Nanobody variants against a bacterial RNA-binding S4 domain-containing protein

Target, an RNA-binding S4 domain-containing protein: MQEINIHTEYIKLDQLLKWANIADSGAFAKLIIQNGDVKVNGEVVLSRGKKIYKGDIIEVNGVGSFKVV

Starting nanobody (VHH), numbered sequentially along the chain: QVQLQESGGGLVQAGGSLRLSCTTSGRTFGIYTVSWFRQAPGEEREFVGAIFWSTGRTYYADSVKGRFTISRDNAKNTFYLQMNSLKTEDTAVYYCAARHTDPGGSILEARKYWGQGTQVTVSS

This is the structural model for those sequences.
């Protein structure tokens, strides 16, 4: 499982997708999230502002799974 | 590396249609996202839409949803932006961009490549 390093206690989900090179803009990140293409710890999340902490598992449909560290 | 070239821009009357092409060359096997952006003079670059390679899933900005369609032709390494019901507000330089990673590589280290842009002018 690939790891995403963050330098803070948490990161918002849309910012995480940009940080990880999954989305090239906030508008794209929002669309991915709001279309139900992202799971956090096994559950679909529709909120672009969802706080993601170290230890969380992110799944992006068609891209892969990532552990935040 | 990866090269992108847009084509198909031009002058069209409002209400008309235009199809843009984004032809990819070089190390194309690692492309996993193709995006379209546009920029009018004096404005920030605006996301238009994108396609994920693996799922074929497309995403559109609200301003173009229902009017623009992204598709691909794998045999030609080409992505299309079909633009219908064009408005004067759609006037801009349109760019395609791709995100690429080597086979077996991490998308966290993916590179982004831009085309040179194609002008679309919608007259009333």
């Amino acid at each position: 499982m690939q790891e995403i390093n963050i330098h803070t206690e948490y990161i918002k989900l849309d910012q995480l997708l940009k940080w990880a090179n999954i989305a090239d803009s906030g508008a794209f990140a929002k669309l991915i999230i709001q279309n139900g293409d992202v799971k956090v710890n096994g559950e679909v999340v529709l909120s672009r502002g969802k706080k993601i902490y170290k230890g969380d598992i992110i799944e992006v449909n068609g891209v892969g799974s990532f552990k935040v560290v | 590396q990866v090269q992108l070239q847009e084509s198909g821009g031009g002058l069209v009357q409002a209400g008309g249609s235009l199809r843009l092409s984004c032809t990819t060359s070089g190390r194309t096997f690692g492309i996993y996202t193709v995006s379209w952006f546009r920029q009018a003079p004096g404005e920030e670059r605006e996301f238009v839409g994108a396609i994920f390679w693996s799922t074929g899933r497309t995403y559109y900005a609200d301003s173009v949803k229902g009017r623009f369609t992204i598709s691909r032709d794998n045999a030609k390494n080409t992505f299309y932006l079909q633009m219908n019901s064009l408005k004067t507000e759609d006037t801009a330089v349109y760019y395609c961009a791709a995100r690429h990673t080597d086979p077996g590589g991490s998308i966290l280290e993916a590179r982004k490549y831009w085309g040179q842009g194609t002008q679309v002018t919608v007259s009333s």

All structures and outcomes here are computed predictions, and none is a measurement.

The first variant, I107->W in CDR3, is predicted to bind about as tightly as the starting design, which serves as the baseline. Isoleucine rests against target F66. Tryptophan instead lies against target Q2, V63 and G64, with backbone hydrogen bonds to Q2 and N21. Nearby, binder G105 gains a backbone hydrogen bond to target Q2, and binder L108 trades target A20 for W19. The contacts rearrange without evident benefit, and I107 stays.

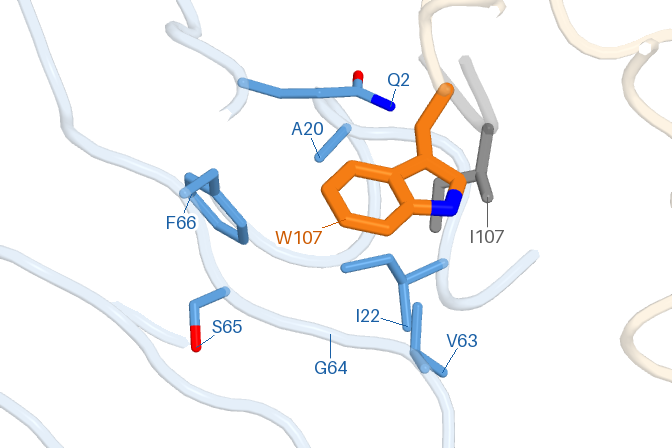
I107->W with target Q2, V63, G64 and F66 among the residues drawn, the old side chain in gray, the new one in orange and the target residues in blue. Dashes in these pictures mark polar contacts in a single prediction; the description keeps to bonds found in a majority of the models.

S35->L in CDR1 leaves predicted affinity essentially unchanged. Serine only grazes target D24 and F28, while leucine makes fuller contact with both. Any gain from covering the aromatic ring may be offset by placing a hydrocarbon beside a carboxylate. The mutation is not kept.

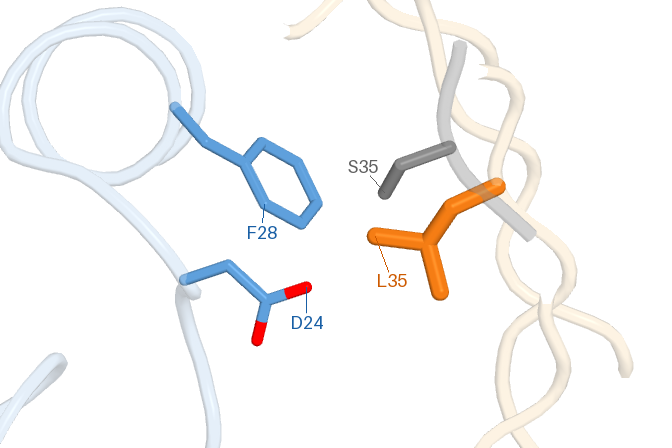
S35->L beside target D24 and F28.

With A50->R in CDR2, the nanobody is a poorer predicted binder. Alanine's methyl group sits against target F28. The arginine variant has no reliably modelled complex, so its contacts are unknown, but a long, charged side chain plausibly fits badly in this nonpolar spot.

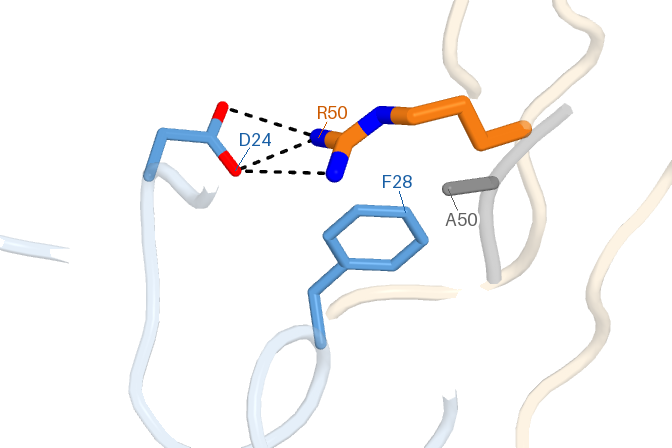
A50->R with target D24 and F28.

A50->Y, at the same position, is predicted to weaken binding greatly. Tyrosine could in principle stack with target F28, which alanine touches, yet the variant cannot be placed on the target with confidence. Two chemically different large residues both do worse here, which suggests that space is the limit. The baseline keeps A50.

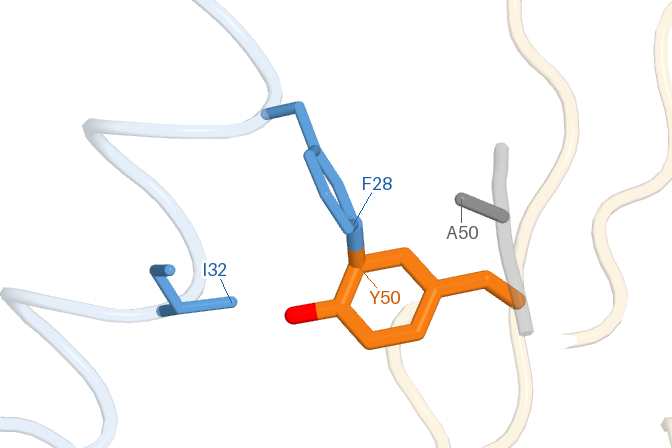
A50->Y with target F28 and I32.

The CDR2 mutation S54->A is level with the baseline by the score. Removing the hydroxyl costs a hydrogen bond to the backbone of target G62, which alanine only brushes, while binder T55 comes into contact with that glycine. Either the bond is worth little or the neighbor compensates. S54 is retained.

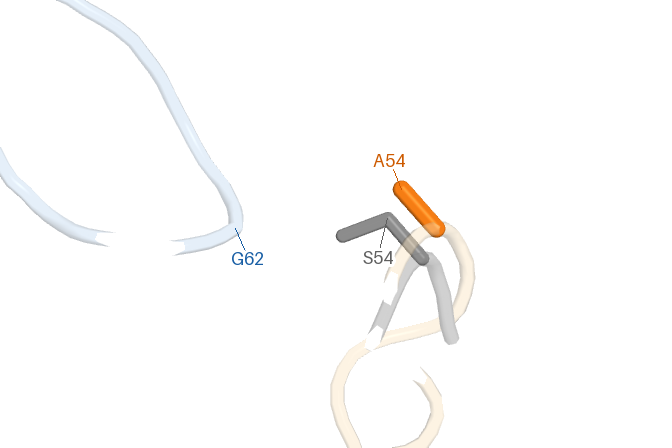
S54->A next to target G62.

G105->S in CDR3 makes no appreciable difference to predicted binding. Glycine has no lasting contact with the target, and serine just reaches target Q2. The contact between binder T55 and target G62 appears here too. This loop position seems to tolerate a small side chain without profiting from it, and the baseline stands.

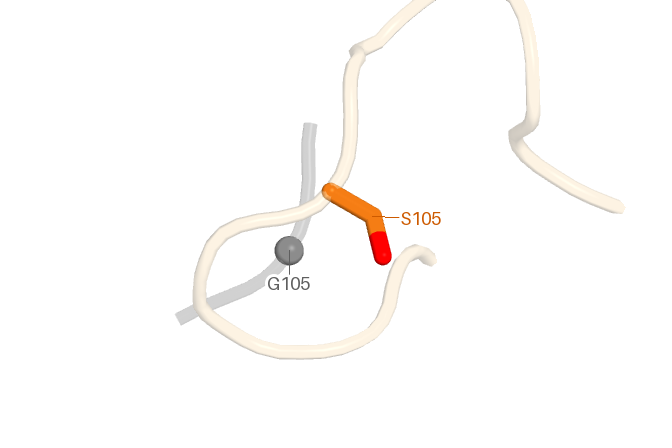
G105->S, with no target residue near enough to draw.

Y59->Q in CDR2 is predicted to bind far more weakly. Tyrosine spreads across target F28, L31, I32 and N35, all in a helix, and hydrogen-bonds to target D37. No dependable binding geometry emerges for the glutamine variant. Its amide can form hydrogen bonds, but probably cannot replace a broad ring on this largely hydrophobic surface.

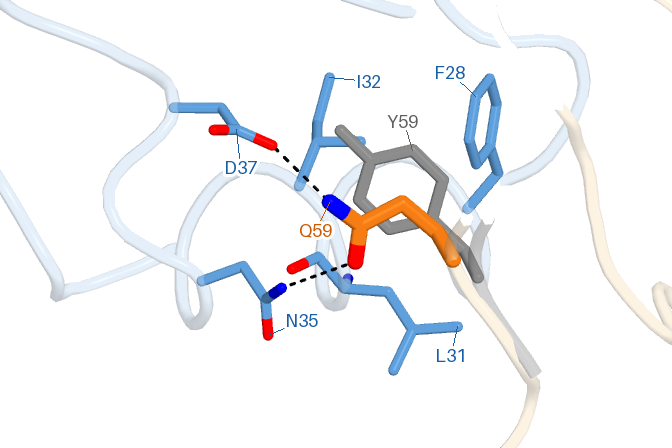
Y59->Q with target F28, L31, I32, N35 and D37.

W53->I, also in CDR2, gives a better predicted binder. Neither tryptophan nor isoleucine is in sustained contact with the target, and the one change noted elsewhere is that binder R99 no longer presses against target N21. The contacts do not explain the gain, though an effect on the shape of CDR2 is possible. This variant becomes the baseline.

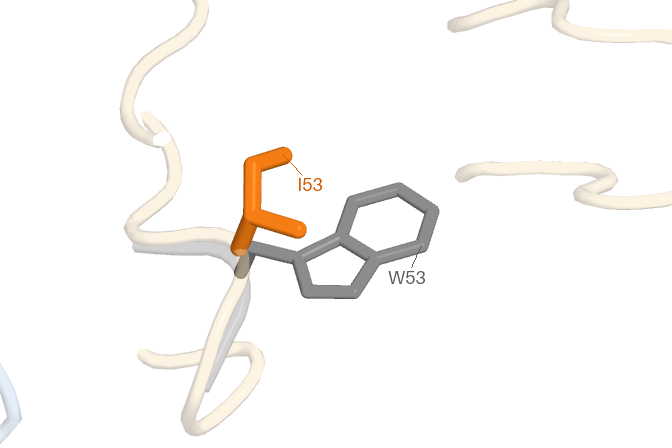
W53->I, with no target residue within drawing distance.

On the new baseline, S35->K in CDR1 makes predicted affinity much lower. Serine here hydrogen-bonds to target D24. Lysine might be expected to pair with that acid, but the variant yields no trustworthy model of the complex. Since leucine was tolerated earlier, the likely trouble is lysine's length or the burial of its charge, more than the loss of the hydroxyl.

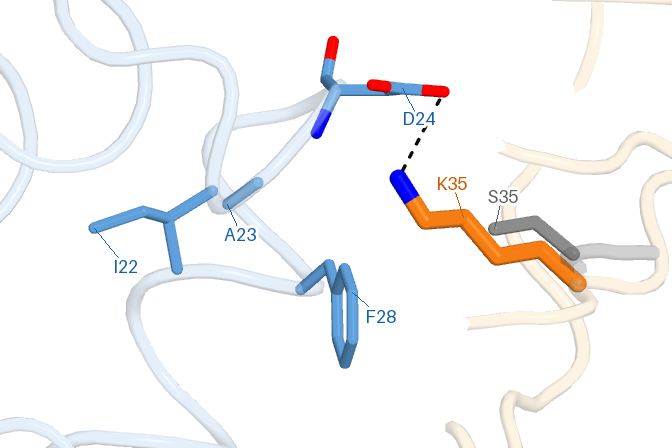
S35->K with target I22, A23, D24 and F28.

Y59->H is inferior to the baseline by the score. Histidine preserves the contacts with target F28, L31, I32 and N35 and the hydrogen bond to D37. It also lies against D37 and hydrogen-bonds to N35, while binder R57 gains a bond to the backbone of target N35. The extra polar contacts apparently do not make up for a smaller, less hydrophobic ring, and tyrosine stays.

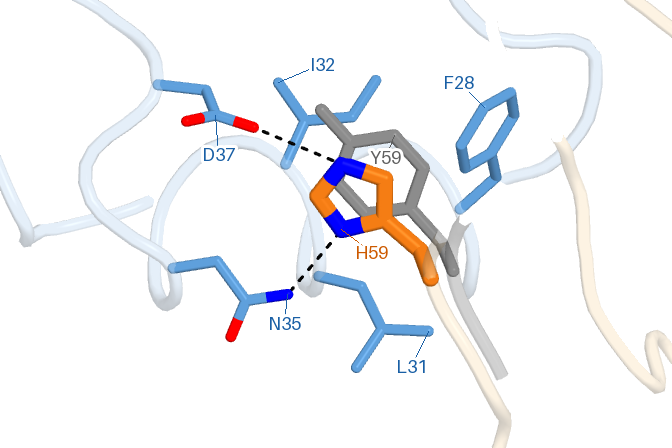
Y59->H with target F28, L31, I32, N35 and D37.

Predicted affinity holds steady with S106->T in CDR3. Threonine's added methyl group turns a glancing contact with target Q2 into a firmer one, and binder R99 again leans on target N21. A little more contact near the end of the target chain seems to count for little. The mutation is not carried forward.

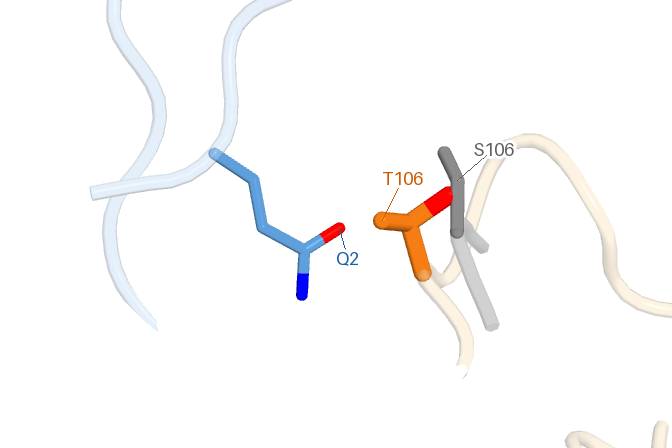
S106->T beside target Q2.

A110->L in CDR3 is predicted to weaken binding. Both side chains touch target N21, but with leucine, binder Y32, I107 and L108 all lose their backbone-mediated hydrogen bonds to that residue. Binder Y32 picks up a contact with target V63. The larger side chain probably pushes the loops out of position around N21, and alanine is kept.

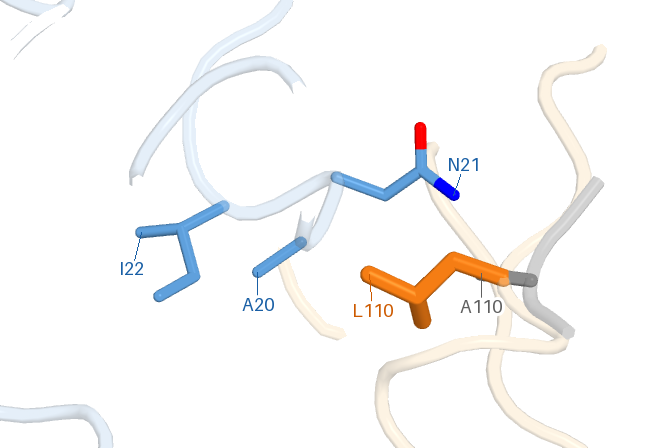
A110->L with target A20, N21 and I22.

The Y59->N variant is a much poorer predicted binder. It gives up the ring that covers target F28, L31, I32 and N35 and the hydroxyl suited to bonding with D37, and its own placement is too uncertain to describe. Both amides cost more than histidine does, consistent with a need for a large aromatic side chain here.

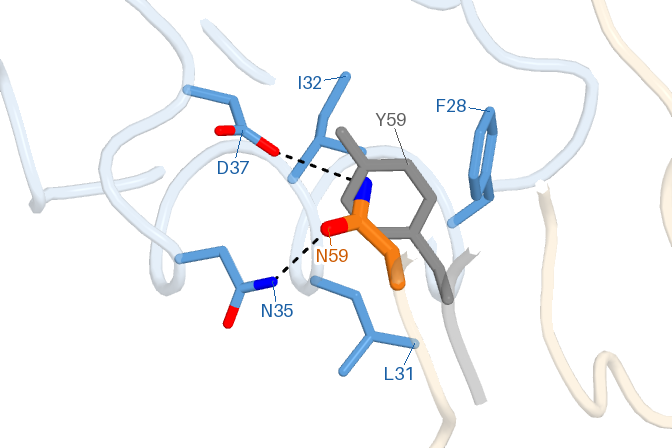
Y59->N with target F28, L31, I32, N35 and D37.

R57->F in CDR2 lowers predicted affinity. Arginine lies against target D37 and forms a salt bridge with it, whereas phenylalanine touches target N61 instead. A neutral ring beside a polar residue appears to be an inadequate exchange for the charge pair. The baseline keeps R57.

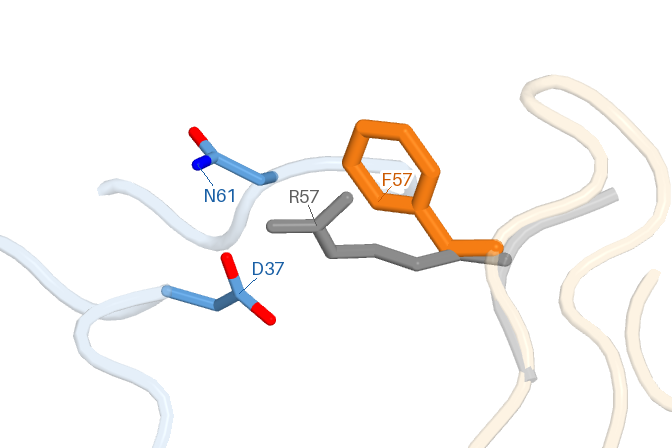
R57->F with target D37 and N61.

With K112->H in CDR3, predicted binding is neither tighter nor weaker. Lysine contacts target D24 and forms a salt bridge with it, while the shorter, mostly neutral histidine hardly reaches the acid. This charge pair looks more dispensable than the one at target D37, but the mutation brings no gain and is set aside.

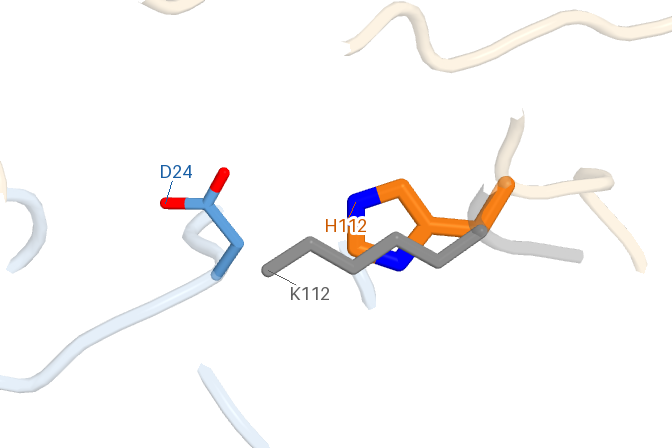
K112->H near target D24.

R99->L in CDR3 is predicted to bind far more tightly. Arginine hydrogen-bonds to target N21 and rests against target D24, and leucine keeps only the contact with D24. No new interaction accounts for so large a gain. One possibility is that arginine, which makes no salt bridge here, pays more to shed water and hold still than its hydrogen bond returns, a cost that compact, neutral leucine would largely avoid. The baseline now carries W53->I and R99->L.

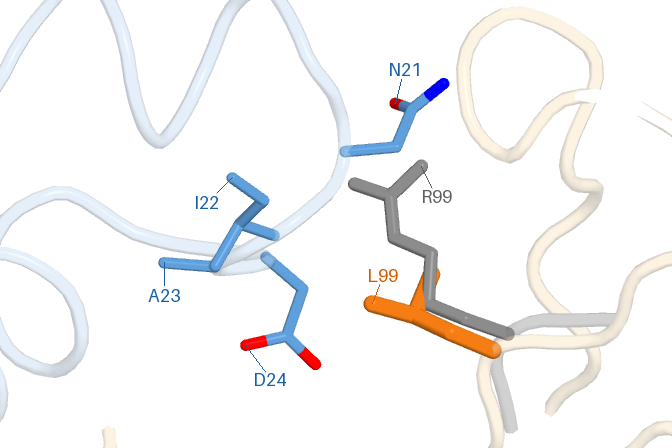
R99->L with target N21, I22, A23 and D24.

T33->S in CDR1 is superior to that baseline by the score. Threonine sits against target F28, while serine, a methyl group smaller, only skims it. Less contact does not in itself explain an improvement, but the methyl may crowd the ring, as larger residues at binder position 50 seem to. The mutation joins the baseline.

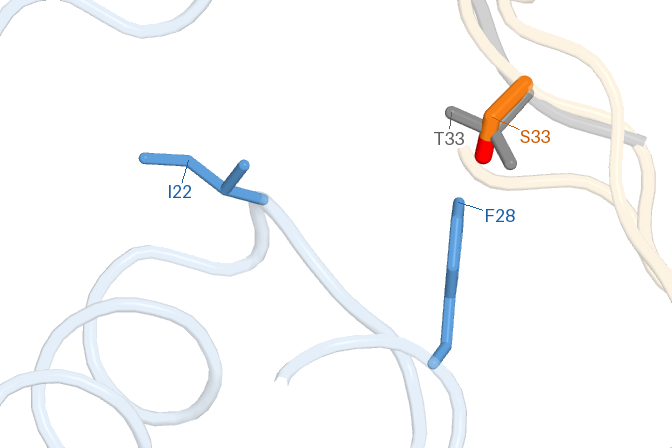
T33->S with target I22 and F28.

Y32->F, the adjacent position in CDR1, is predicted to bind more weakly. Tyrosine hydrogen-bonds to the backbone of target N21, whereas phenylalanine makes only faint contact with target N21 and I22. The side chains differ by just the hydroxyl, so its bond is the likely reason for the difference. Y32 stays.

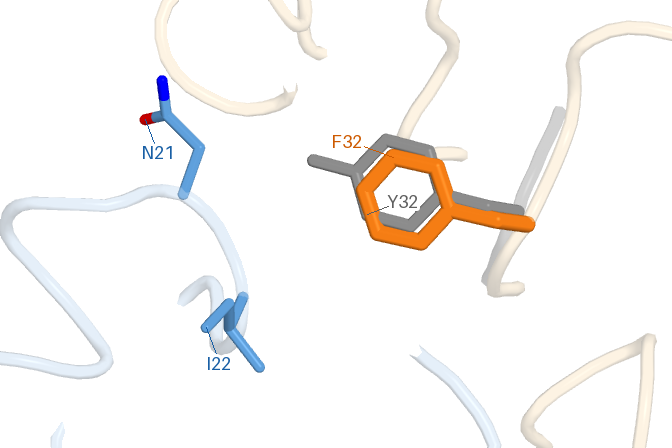
Y32->F with target N21 and I22.

R57->F, now made on the baseline that includes R99->L and T33->S, gives a far poorer predicted binder. This time phenylalanine touches target D37 as well as N61, but the salt bridge is again gone. The loss in both backgrounds suggests that D37 needs a charged partner and that contact alone does not suffice. Arginine is retained.

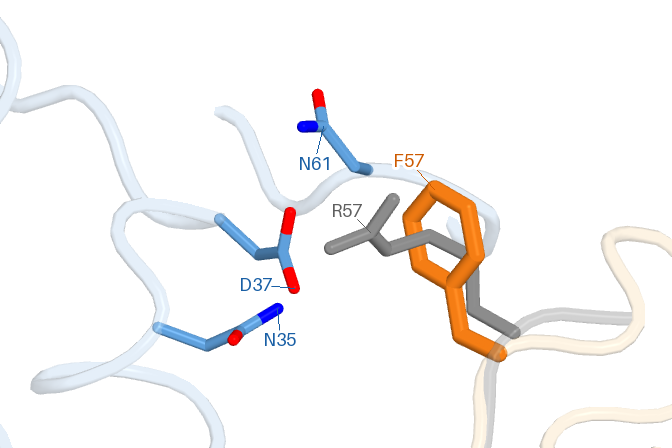
R57->F with target N35, D37 and N61.

The best design overall carries T33->S, W53->I and R99->L, and is predicted to bind far more tightly than the starting nanobody, with a confidently modelled interface.

Final sequence: QVQLQESGGGLVQAGGSLRLSCTTSGRTFGIYSVSWFRQAPGEEREFVGAIFISTGRTYYADSVKGRFTISRDNAKNTFYLQMNSLKTEDTAVYYCAALHTDPGGSILEARKYWGQGTQVTVSS

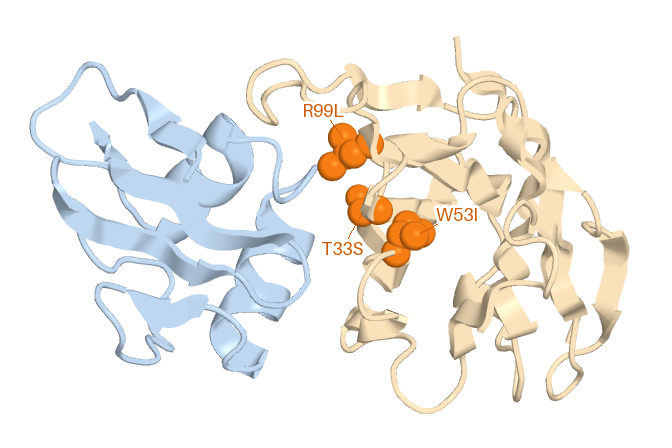
The whole final complex, with the target in pale blue, the binder in pale orange and the changed side chains S33, I53 and L99 as orange spheres.

The predictions favor a binder that covers the target's helical face at F28, L31 and I32 with aromatic rings. Binder F47, F52 and Y59 supply these, though only Y59 is varied, and tyrosine there outperforms histidine, glutamine and asparagine. Close to target F28, small side chains are preferred: alanine over arginine or tyrosine at binder position 50, and serine over threonine at 33. At the edge of this face, target D37 is best served by the hydrogen bond from binder Y59 and the salt bridge from binder R57.

Around target N21, the predictions favor preserving the hydrogen bonds from binder Y32, I107 and L108, which means keeping the tyrosine hydroxyl and avoiding bulk at binder position 110. Target D24 does not appear to reward positive charge: leucine is much better than arginine at binder position 99, lysine is to be avoided at 35, where serine or leucine will do, and histidine can stand in for lysine at 112. Isoleucine is favored over tryptophan at binder position 53 despite making no steady contact, while the mutations tried at 54, 105, 106 and 107 leave predicted affinity about where it was.